The binder covers a mostly helical face of a DUF4325 domain-containing protein from Methanosphaera sp. rholeuAM74, together with the short tail that ends the chain. This surface mixes exposed hydrophobic side chains with acidic and basic ones. The binder is an antibody Fv, whose heavy-chain loops lie across the helices while both chains enclose the tail.

Target sequence: MTIELKIVNYLDEYLISDKMAIALFNQIKNISDEKIIFDFTDVKHITPDFATQYVFIRENMAKNIEEINLTEEQKAIFMIAKIEL

Starting design: VH: QVQLVQSGAEVKKPGASVKVSCKASGYTYIGYPFNWVRQAPGQGLEWMGWIDPKYGITNYAQKVQGRVTMTADTSTSTAYMDLRSLRSDDTAVYYCARKVFYTIGGFWSFKIVWGQGTTVTVSS VL: DIVMTQTPLSLSVTPGQPASISCKSSQSLVDSRGDTPFYWYLQKPGQPPQLLIYEASLRASGVPDRFSGSGSGTDFTLKISRVEAEDVGIYYCMQSLQLPRTFGQGTKVEIK

Predicted structure:
């Protein structure tokens, strides 16, 4: 099953800290759906600290996590956040 | 701007241990992982492992599994690589490396910052 | 472990001429999101490695546009359109799809 969750309903329009990424995933850890879609509509800013923590948590989870409605800048920061070496 | 400064050269005998430090200075976020890569004389690059300093989570290459411990001290922004039971084929330059984010004209970019390297020589 | 195989292992180039280096991985480097965590590094004499290319084809900041990366899946190429003296060193491909991270054996580029 798939569930869509709007990020600003769980967090804020400004995604600044690594703690916010932790809080996001803690809020959804008990959802039974196999796939979760995070909707970034109305997100105004994402920092490297948030993006790095977000990608770390996402890639260590068993669930399928997708993102939709990212701006091009937001897509770029998430791609750069995946680079480790 | 971020720099990685490593501890000085070491000469060791087989069976000893070595601990290399890597201090991050300048603007840094504590959660960015430190990677350790070594290079034997005249040879290529070999990834040894990494540590996520925020969680203390490590992953080691199989070749050094059981002989290496990577740690980090977040209060000093310093990572450590401890290699035990040294053998002659551990002779190498040891590098630490880390991703750093920065802005150009309001846009985020990144670079991979490498330490200067630490020569470890293991000889009888 | 993913094996990265570079050819050639050594390359002598007349200044101003093109150079091409191949890297083959033992399995596809495309991840579940369609990204390709494949990299080219240059290690100049006496220096630590420096990143040239990430995501198979994207130049790192400050890298001249005479460097271009291409390829997908398992077959990757680095091209230098006109080799300059500052391009001398050892070129390594690297993958970060899986742990452990693995490098190719290196390609030494020198001026003849």
């Amino acid at each position: 099953m798939t569930i869509e969750l709007k990020i600003v309903n769980y967090l804020d329009e400004y995604l600044i800290s690594d703690k916010m990424a932790i809080a996001l995933f803690n809020q959804i850890k008990n959802i039974s759906d196999e796939k979760i879609i995070f909707d970034f509509t109305d997100v105004k800013h994402i920092t490297p600290d948030f993006a790095t923590q977000y990608v770390f948590i996402r890639e260590n989870m068993a669930k399928n996590i997708e993102e939709i409605n990212l701006t091009e800048e937001q897509k770029a920061i998430f791609m750069i956040a995946k680079i480790e070496l | 701007q971020v720099q990685l400064v490593q501890s000085g050269a070491e000469v060791k005998k087989p069976g000893a241990s070595v601990k290399v430090s890597c201090k991050a200075s300048g603007y840094t976020y504590i959660g960015y992982p430190f990677n350790w890569v070594r290079q034997a004389p005249g040879q290529g690059l070999e990834w040894m492992g990494w540590i996520d300093p925020k969680y203390g989570i490590t992953n080691y290459a199989q070749k050094v599994q059981g002989r290496v411990t990577m740690t980090a001290d977040t209060s000093t922004s310093t990572a450590y690589m401890d290699l035990r039971s040294l053998r002659s084929d551990d002779t190498a330059v040891y590098y630490c490396a880390r991703k750093v984010f920065y802005t150009i004209g309001g846009f985020w970019s990144f670079k991979i910052v490498w330490g200067q390297g630490t020569t470890v020589t293991v000889s009888s | 472990d993913i094996v990265m195989t570079q050819t050639p292992l050594s390359l002598s180039v007349t200044p101003g001429q093109p150079a091409s280096i191949s890297c083959k991985s033992s399995q596809s480097l495309v991840d579940s999101r369609g990204d390709t965590p494949f990299y080219w590094y240059l290690q100049k004499p006496g220096q630590p490695p420096q990143l040239l290319i990430y995501e198979a084809s994207l130049r790192a900041s400050g890298v001249p546009d005479r460097f271009s990366g291409s390829g997908s899946g398992t077959d990757f190429t680095l091209k230098i359109s006109r080799v300059e003296a500052e391009d001398v060193g050892i070129y390594y491909c690297m993958q970060s799809l899986q742990l452990p991270r693995t490098f190719g054996q290196g390609t030494k580029v020198e001026i003849k």

All structures and effects on binding described here come from computer modelling, not from measurement. Binder residues carry the prefix H: (heavy chain) or L: (light chain), and residues without a prefix belong to the target. Numbering is sequential along each chain and follows no antibody scheme. Each candidate is built on, and compared with, the baseline, meaning the best design up to that point.

## Candidate 1: H:Tyr32

The replacement is H:tyrosine 32 to arginine, in CDR-H1, where the tyrosine hydrogen-bonds to Asp49 and rests against Thr52. The modelled interface improves, and this becomes the baseline. Arginine gives up the hydrogen bond but keeps Thr52 and reaches Phe56, while H:Tyr55 gains a hydrogen bond to Asp18. A long, flexible side chain probably spans this helix better, and its positive charge may suit the acidic surroundings.

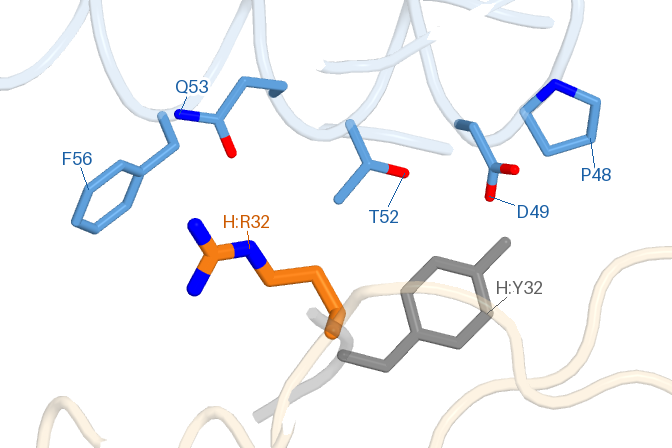
H:tyrosine 32 to arginine near Asp49, Thr52 and Phe56, with the old side chain in gray, the new one in orange and target residues in blue. Throughout, dashed lines are the polar contacts of just the one model drawn; the text goes by what most predictions agree on, which may be fewer bonds.

## Candidate 2: H:Phe110

H:Phe110 in CDR-H3 sits against Ile80 and Ile83. Changing H:phenylalanine 110 to tryptophan is expected to hurt badly, so the baseline stays. Tryptophan touches both isoleucines, but neighbouring H:Phe101 loses Ile77, and new polar contacts from H:Arg32 do not compensate. The larger ring may disturb a closely fitted hydrophobic cluster, although the contacts hardly account for so large a drop.

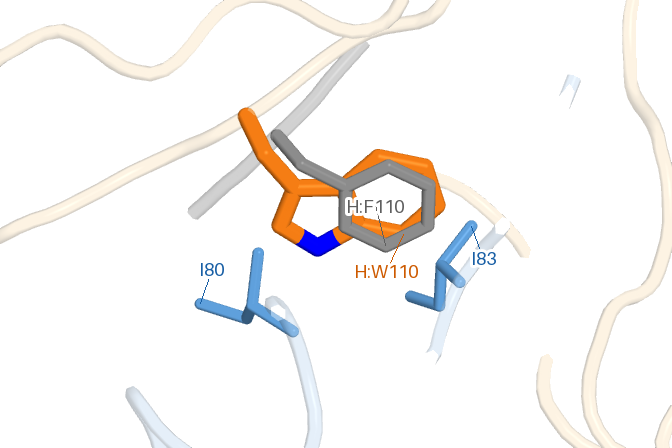
H:phenylalanine 110 to tryptophan beside Ile80 and Ile83.

## Candidate 3: L:Ser96

This candidate changes L:serine 96 to threonine, at a CDR-L3 position that lies against Glu84. The modelled interface is about the same, and serine is kept. Threonine has no lasting contact with the target, which suggests that the serine's contact contributes little.

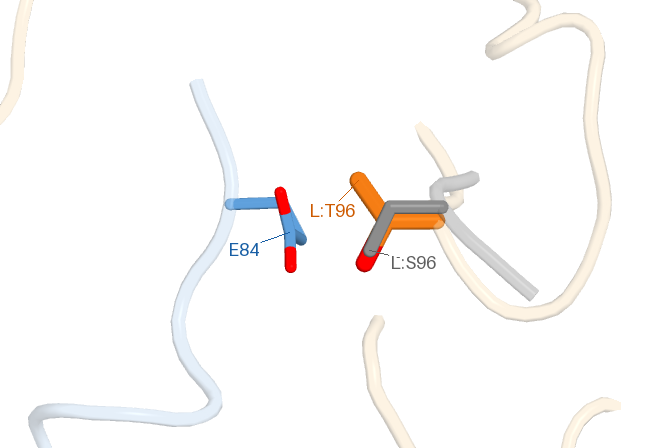
L:serine 96 to threonine near Glu84.

## Candidate 4: H:Ile30, H:Phe110 and L:Arg33

Here the replacements are H:isoleucine 30 to threonine, H:phenylalanine 110 to histidine and L:arginine 33 to asparagine. The isoleucine grazes Pro48 and Asp49, and the phenylalanine covers Ile80 and Ile83. The arginine, in CDR-L1, forms a salt bridge with Glu67 and a hydrogen bond to the Ile65 backbone, but lies against Arg58 and near Lys82, both positive like itself.

The modelled interface deteriorates sharply, and the set is dropped. Threonine loses touch with the target, histidine keeps Ile80 but trades Ile83 for a hydrogen bond to Glu84, and asparagine retains only a hydrogen bond to Glu67. A polar ring in the hydrophobic cluster is a plausible cause, though the shortened light-chain side chain could also contribute.

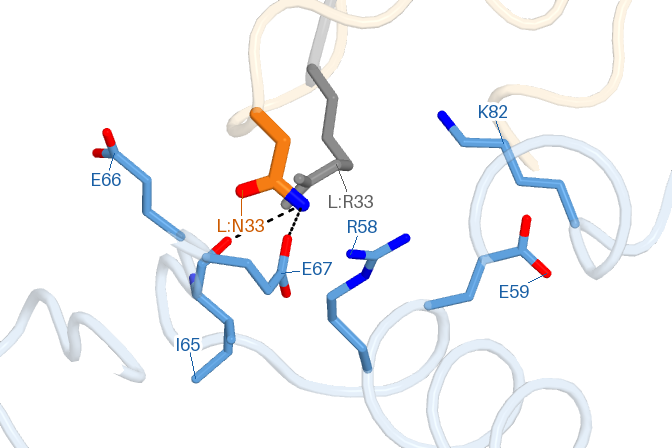
L:arginine 33 to asparagine among Arg58, Ile65, Glu67 and Lys82.

## Candidate 5: H:Ile30, H:Ile57 and H:Phe107

This candidate combines H:isoleucine 30 to serine, H:isoleucine 57 to glutamate and H:phenylalanine 107 to leucine. The first residue brushes Pro48 and Asp49, while the other two have no stable target contact in the baseline. Together the replacements are expected to help, and all are carried forward.

Serine just reaches Thr52, glutamate skims Phe56, and leucine stays clear of the target. H:Tyr29 now settles against Thr47 and Asp49, while H:Phe101 loses Ile77 and L:Tyr39 loses Ile83. CDR-H1 may be seated better, but no single replacement can be credited.

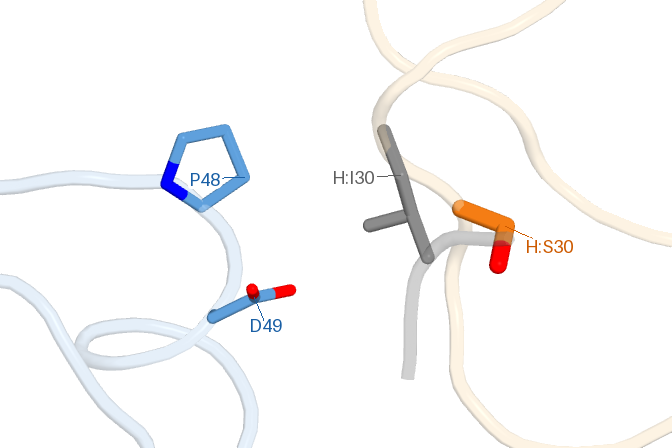
H:isoleucine 30 to serine near Pro48 and Asp49.

## Candidate 6: H:Pro33

H:Pro33 in CDR-H1 makes no regular contact with the target. With H:proline 33 to tyrosine, the modelled interface improves, giving a new baseline. The tyrosine lightly touches Phe56 and Glu84. It may fill space between the helix and the tail, or removing proline may relax the loop; such faint contacts do not settle the question.

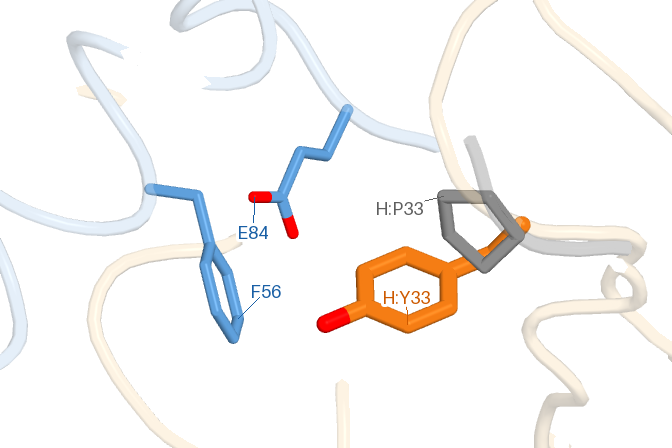
H:proline 33 to tyrosine with Phe56 and Glu84.

## Candidate 7: H:Trp108

The replacement H:tryptophan 108 to methionine alters a CDR-H3 residue that rests on Pro48 and Ile77. It is expected to make little difference and is not adopted. Methionine reaches the same partners, so this patch apparently does not need a large ring. Elsewhere, H:Lys99 takes over the Glu84 salt bridge from L:Arg101.

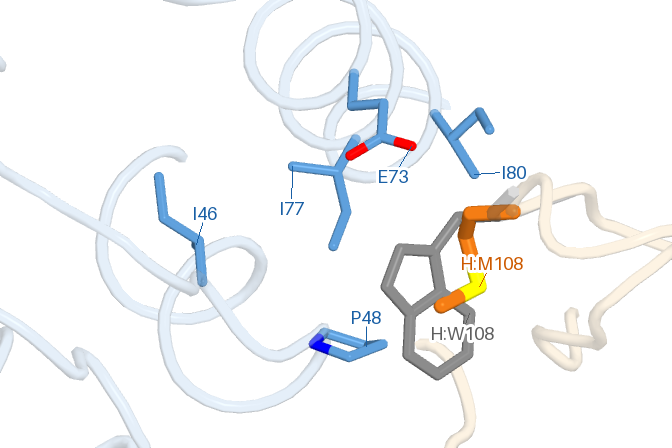
H:tryptophan 108 to methionine beside Pro48 and Ile77.

## Candidate 8: L:Glu55

In the baseline, L:Glu55 of CDR-L2 has no persistent target contact. Changing L:glutamate 55 to tryptophan leaves the modelled interface essentially unchanged, so glutamate remains. The new ring lies against Met79, Lys82 and Ile83. The added packing may be offset by losing a negative charge near Lys82, or it may simply count for little here.

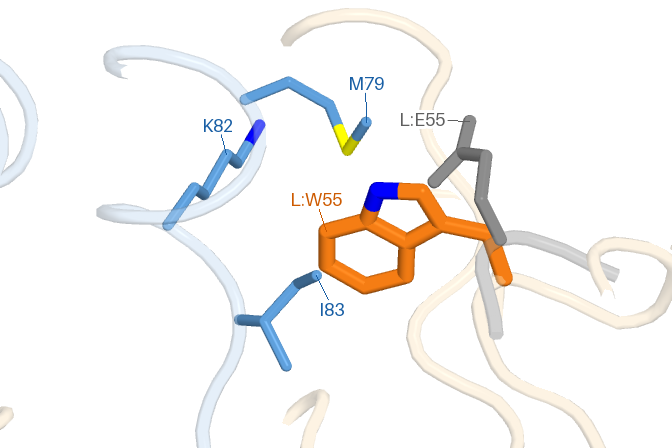
L:glutamate 55 to tryptophan beside Met79, Lys82 and Ile83.

## Candidate 9: H:Asn35

H:Asn35 lines the pocket around the target's terminal Leu85, and the replacement is H:asparagine 35 to methionine. No real effect is expected, and the baseline stands. Methionine also touches Leu85, which gains H:Trp50 and H:Ile112 as neighbours and loses L:Met94. The pocket seems to redistribute its contacts without fitting any better.

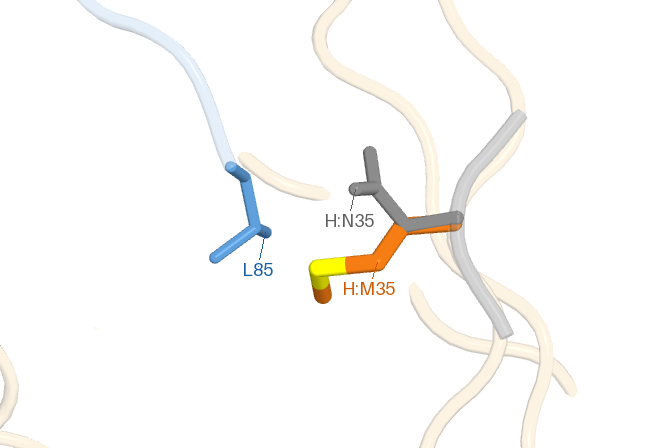
H:asparagine 35 to methionine next to Leu85.

## Candidate 10: H:Ala97

At the base of CDR-H3, H:Ala97 also contacts Leu85. After H:alanine 97 to serine, the modelled interface holds level, and alanine is retained. Serine only grazes the leucine, while L:Arg101 gives up its Glu84 salt bridge and leans on Leu85. Serine is probably small enough for the pocket to accommodate despite its hydroxyl.

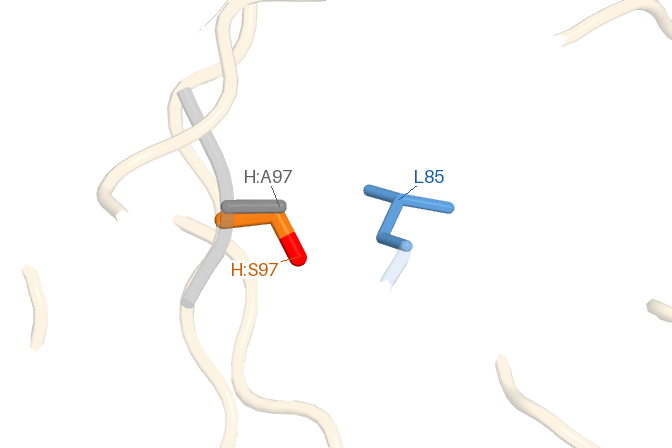
H:alanine 97 to serine next to Leu85.

## Candidate 11: H:Arg32, H:Tyr33 and H:Glu57

The replacements are H:arginine 32 to methionine, H:tyrosine 33 to arginine and H:glutamate 57 to isoleucine. In this baseline the arginine hydrogen-bonds to Gln53 and lies on Phe56. The tyrosine skims Phe56 and Glu84, and the glutamate skims Phe56.

The combination is expected to hurt and is discarded. Methionine touches only Thr52, isoleucine has no lasting contact, and the new arginine forms a salt bridge with Glu84. Losing the Gln53 bond and the cover these positions give Phe56 may outweigh that bridge, though the individual effects cannot be separated.

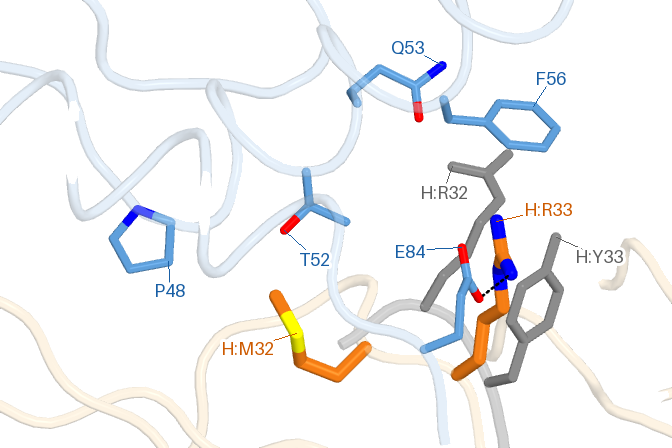
H:arginine 32 to methionine and H:tyrosine 33 to arginine near Thr52, Gln53, Phe56 and Glu84.

## Candidate 12: H:Tyr29, L:Arg33 and L:Arg101

This set comprises H:tyrosine 29 to methionine, L:arginine 33 to tryptophan and L:arginine 101 to phenylalanine. The tyrosine covers Thr47, Pro48 and Asp49. L:Arg33 bonds to Glu67 and the Ile65 backbone beside Arg58 and Lys82, and L:Arg101 pairs with Glu84.

The modelled interface comes out much the same, so none is kept. Methionine retains Pro48 and Asp49, and phenylalanine lies against Glu84 and Leu85. Tryptophan spreads over the target's Tyr54, Val55, Arg58, Glu67, Phe78 and Lys82. Broader packing and less charge repulsion may balance the lost salt bridges.

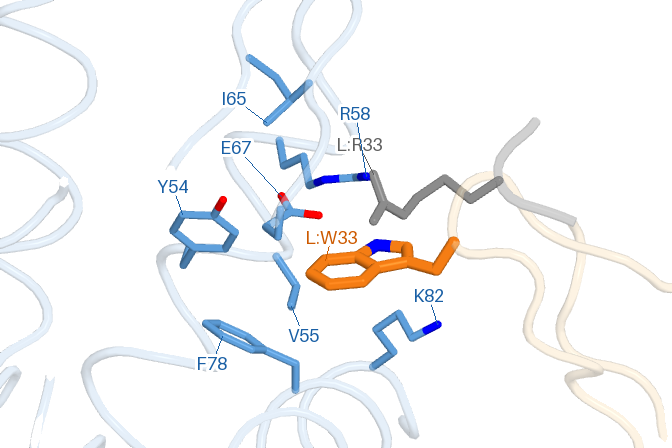
L:arginine 33 to tryptophan among the target's Tyr54, Val55, Arg58, Glu67, Phe78 and Lys82.

## Candidate 13: H:Trp108

Here H:tryptophan 108 to histidine changes the ring that lies on Pro48 and Ile77. The expected effect is negligible, and tryptophan stays. Histidine keeps Ile77, loses Pro48 and hydrogen-bonds to Glu73. As with methionine, a smaller side chain is tolerated, perhaps because this position borders both hydrophobic and polar surface.

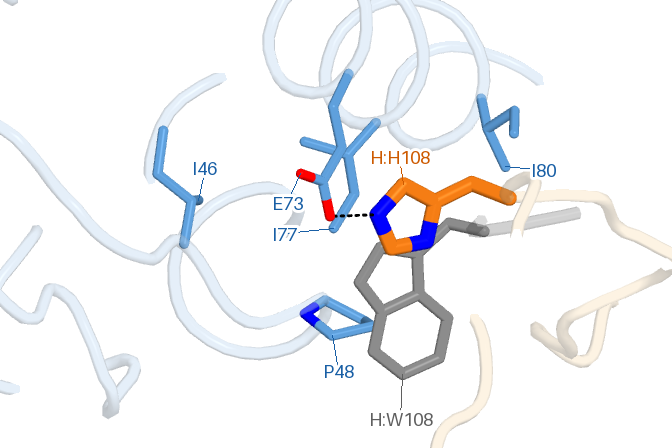
H:tryptophan 108 to histidine near Pro48, Glu73 and Ile77.

## Candidate 14: H:Tyr33, H:Ala97 and L:Arg33

This candidate makes H:tyrosine 33 to isoleucine, H:alanine 97 to valine and L:arginine 33 to lysine. The tyrosine brushes Phe56 and Glu84, the alanine touches Leu85, and the arginine holds Glu67 and the Ile65 backbone beside Arg58.

The modelled interface deteriorates, and the baseline is unchanged. Lysine preserves the arginine's bonds. Isoleucine falls out of contact, and H:Arg32 loses Phe56. Valine still touches Leu85, but H:Trp114 no longer does. Exposure of Phe56 or crowding around Leu85 could each be responsible.

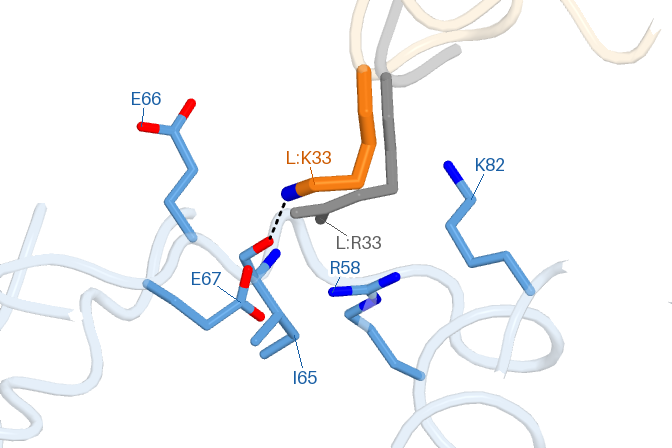
L:arginine 33 to lysine near Arg58, Ile65, Glu67 and Lys82.

## Candidate 15: H:Ser109

H:Ser109 in CDR-H3 only just reaches Ile80. The replacement H:serine 109 to alanine is expected to be neutral and is not taken forward. Alanine makes the same glancing contact, so the hydroxyl appears dispensable. Small gains elsewhere around Glu84 and Leu85 bring no clear benefit.

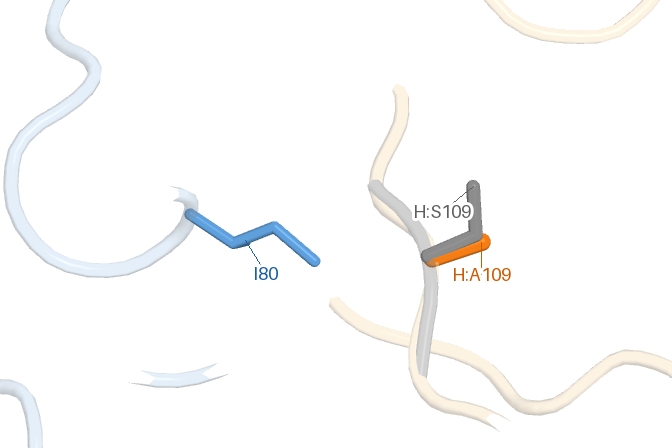
H:serine 109 to alanine near Ile80.

## Candidate 16: H:Tyr29, H:Arg32 and H:Ser109

The replacements are H:tyrosine 29 to phenylalanine, H:arginine 32 to tyrosine and H:serine 109 to valine. The original tyrosine lies over Thr47, Pro48 and Asp49, the arginine engages Gln53 and Phe56, and the serine grazes Ile80.

These changes are expected to hurt, so they are set aside. Phenylalanine loses its hold on the target, the restored tyrosine touches only Pro48, and valine still just reaches Ile80. A weaker CDR-H1 fit is the likely reason. That agrees with the earlier gain from H:Arg32, although the reversal is not tested alone here.

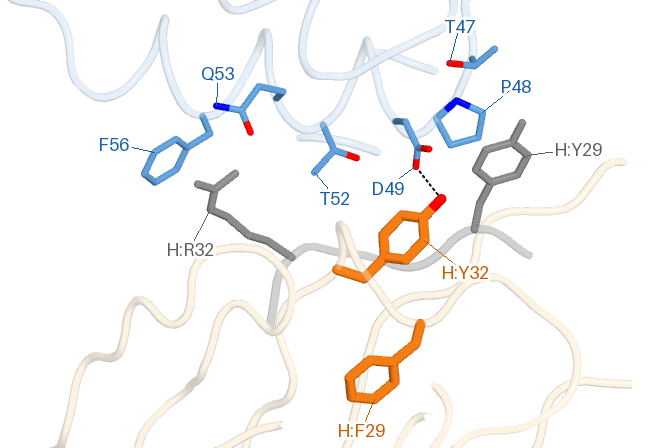
H:arginine 32 to tyrosine and H:tyrosine 29 to phenylalanine near Thr47, Pro48, Asp49, Gln53 and Phe56.

## Candidate 17: H:Tyr29

With H:tyrosine 29 to tryptophan, the ring over Thr47, Pro48 and Asp49 grows larger. The modelled interface barely changes, and tyrosine remains. Tryptophan covers the same residues, suggesting that there is room for extra bulk but little to gain from it.

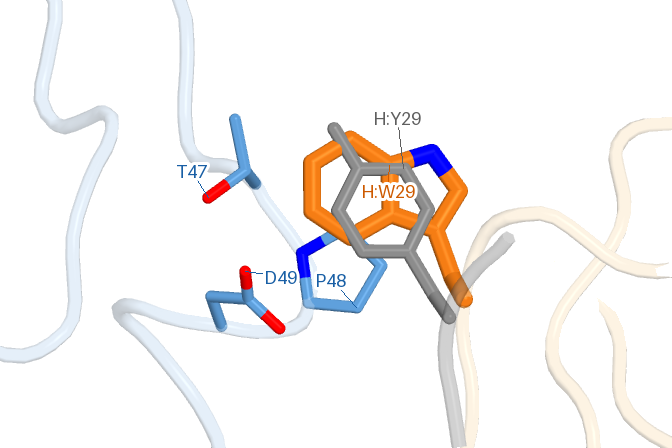
H:tyrosine 29 to tryptophan beside Thr47, Pro48 and Asp49.

## The resulting design

The best design is candidate 6, which carries H:Ser30, H:Arg32, H:Tyr33, H:Glu57 and H:Leu107 with the original light chain. Its modelled interface is far better than the starting one and is predicted with confidence.

Final design: VH: QVQLVQSGAEVKKPGASVKVSCKASGYTYSGRYFNWVRQAPGQGLEWMGWIDPKYGETNYAQKVQGRVTMTADTSTSTAYMDLRSLRSDDTAVYYCARKVFYTIGGLWSFKIVWGQGTTVTVSS VL: DIVMTQTPLSLSVTPGQPASISCKSSQSLVDSRGDTPFYWYLQKPGQPPQLLIYEASLRASGVPDRFSGSGSGTDFTLKISRVEAEDVGIYYCMQSLQLPRTFGQGTKVEIK

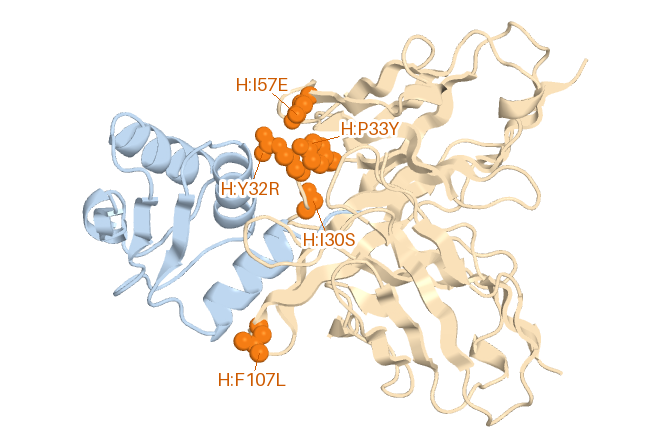
The final complex, with the target in pale blue, the binder in pale orange and the side chains that differ from the start as orange spheres.

## What this target wants from a binder

The predictions favor a close hydrophobic fit on Ile80 and Ile83, with phenylalanine at H:110. Tryptophan there is strongly disfavored, as is a combination containing histidine. H:Phe101 adds packing, H:Lys99 bonds to the backbone of Ile80, Ala81 and Ile83, and L:Asp31 and L:Asp35 pair with Lys82. These residues are never varied, so their importance is inferred from contacts alone.

Around Gln53 and Phe56, the predictions favor the long, polar arginine at H:32 and tyrosine at H:33, each of which helps as a single replacement. Every combination that removes either one fares worse. H:Ser30, H:Glu57 and H:Leu107 are supported only as a group. Tyrosine or tryptophan at H:29 covers Thr47 to Asp49, and Leu85 sits in a pocket between the chains where alanine or serine suits H:97.

H:35, H:108, H:109, L:55 and L:96 tolerate the single replacements tried, without predicted gain. Extra bulk or a new polar bond at such positions is not enough in itself. The models argue chiefly against altering H:Phe110 or giving up the heavy chain's contacts with Gln53 and Phe56.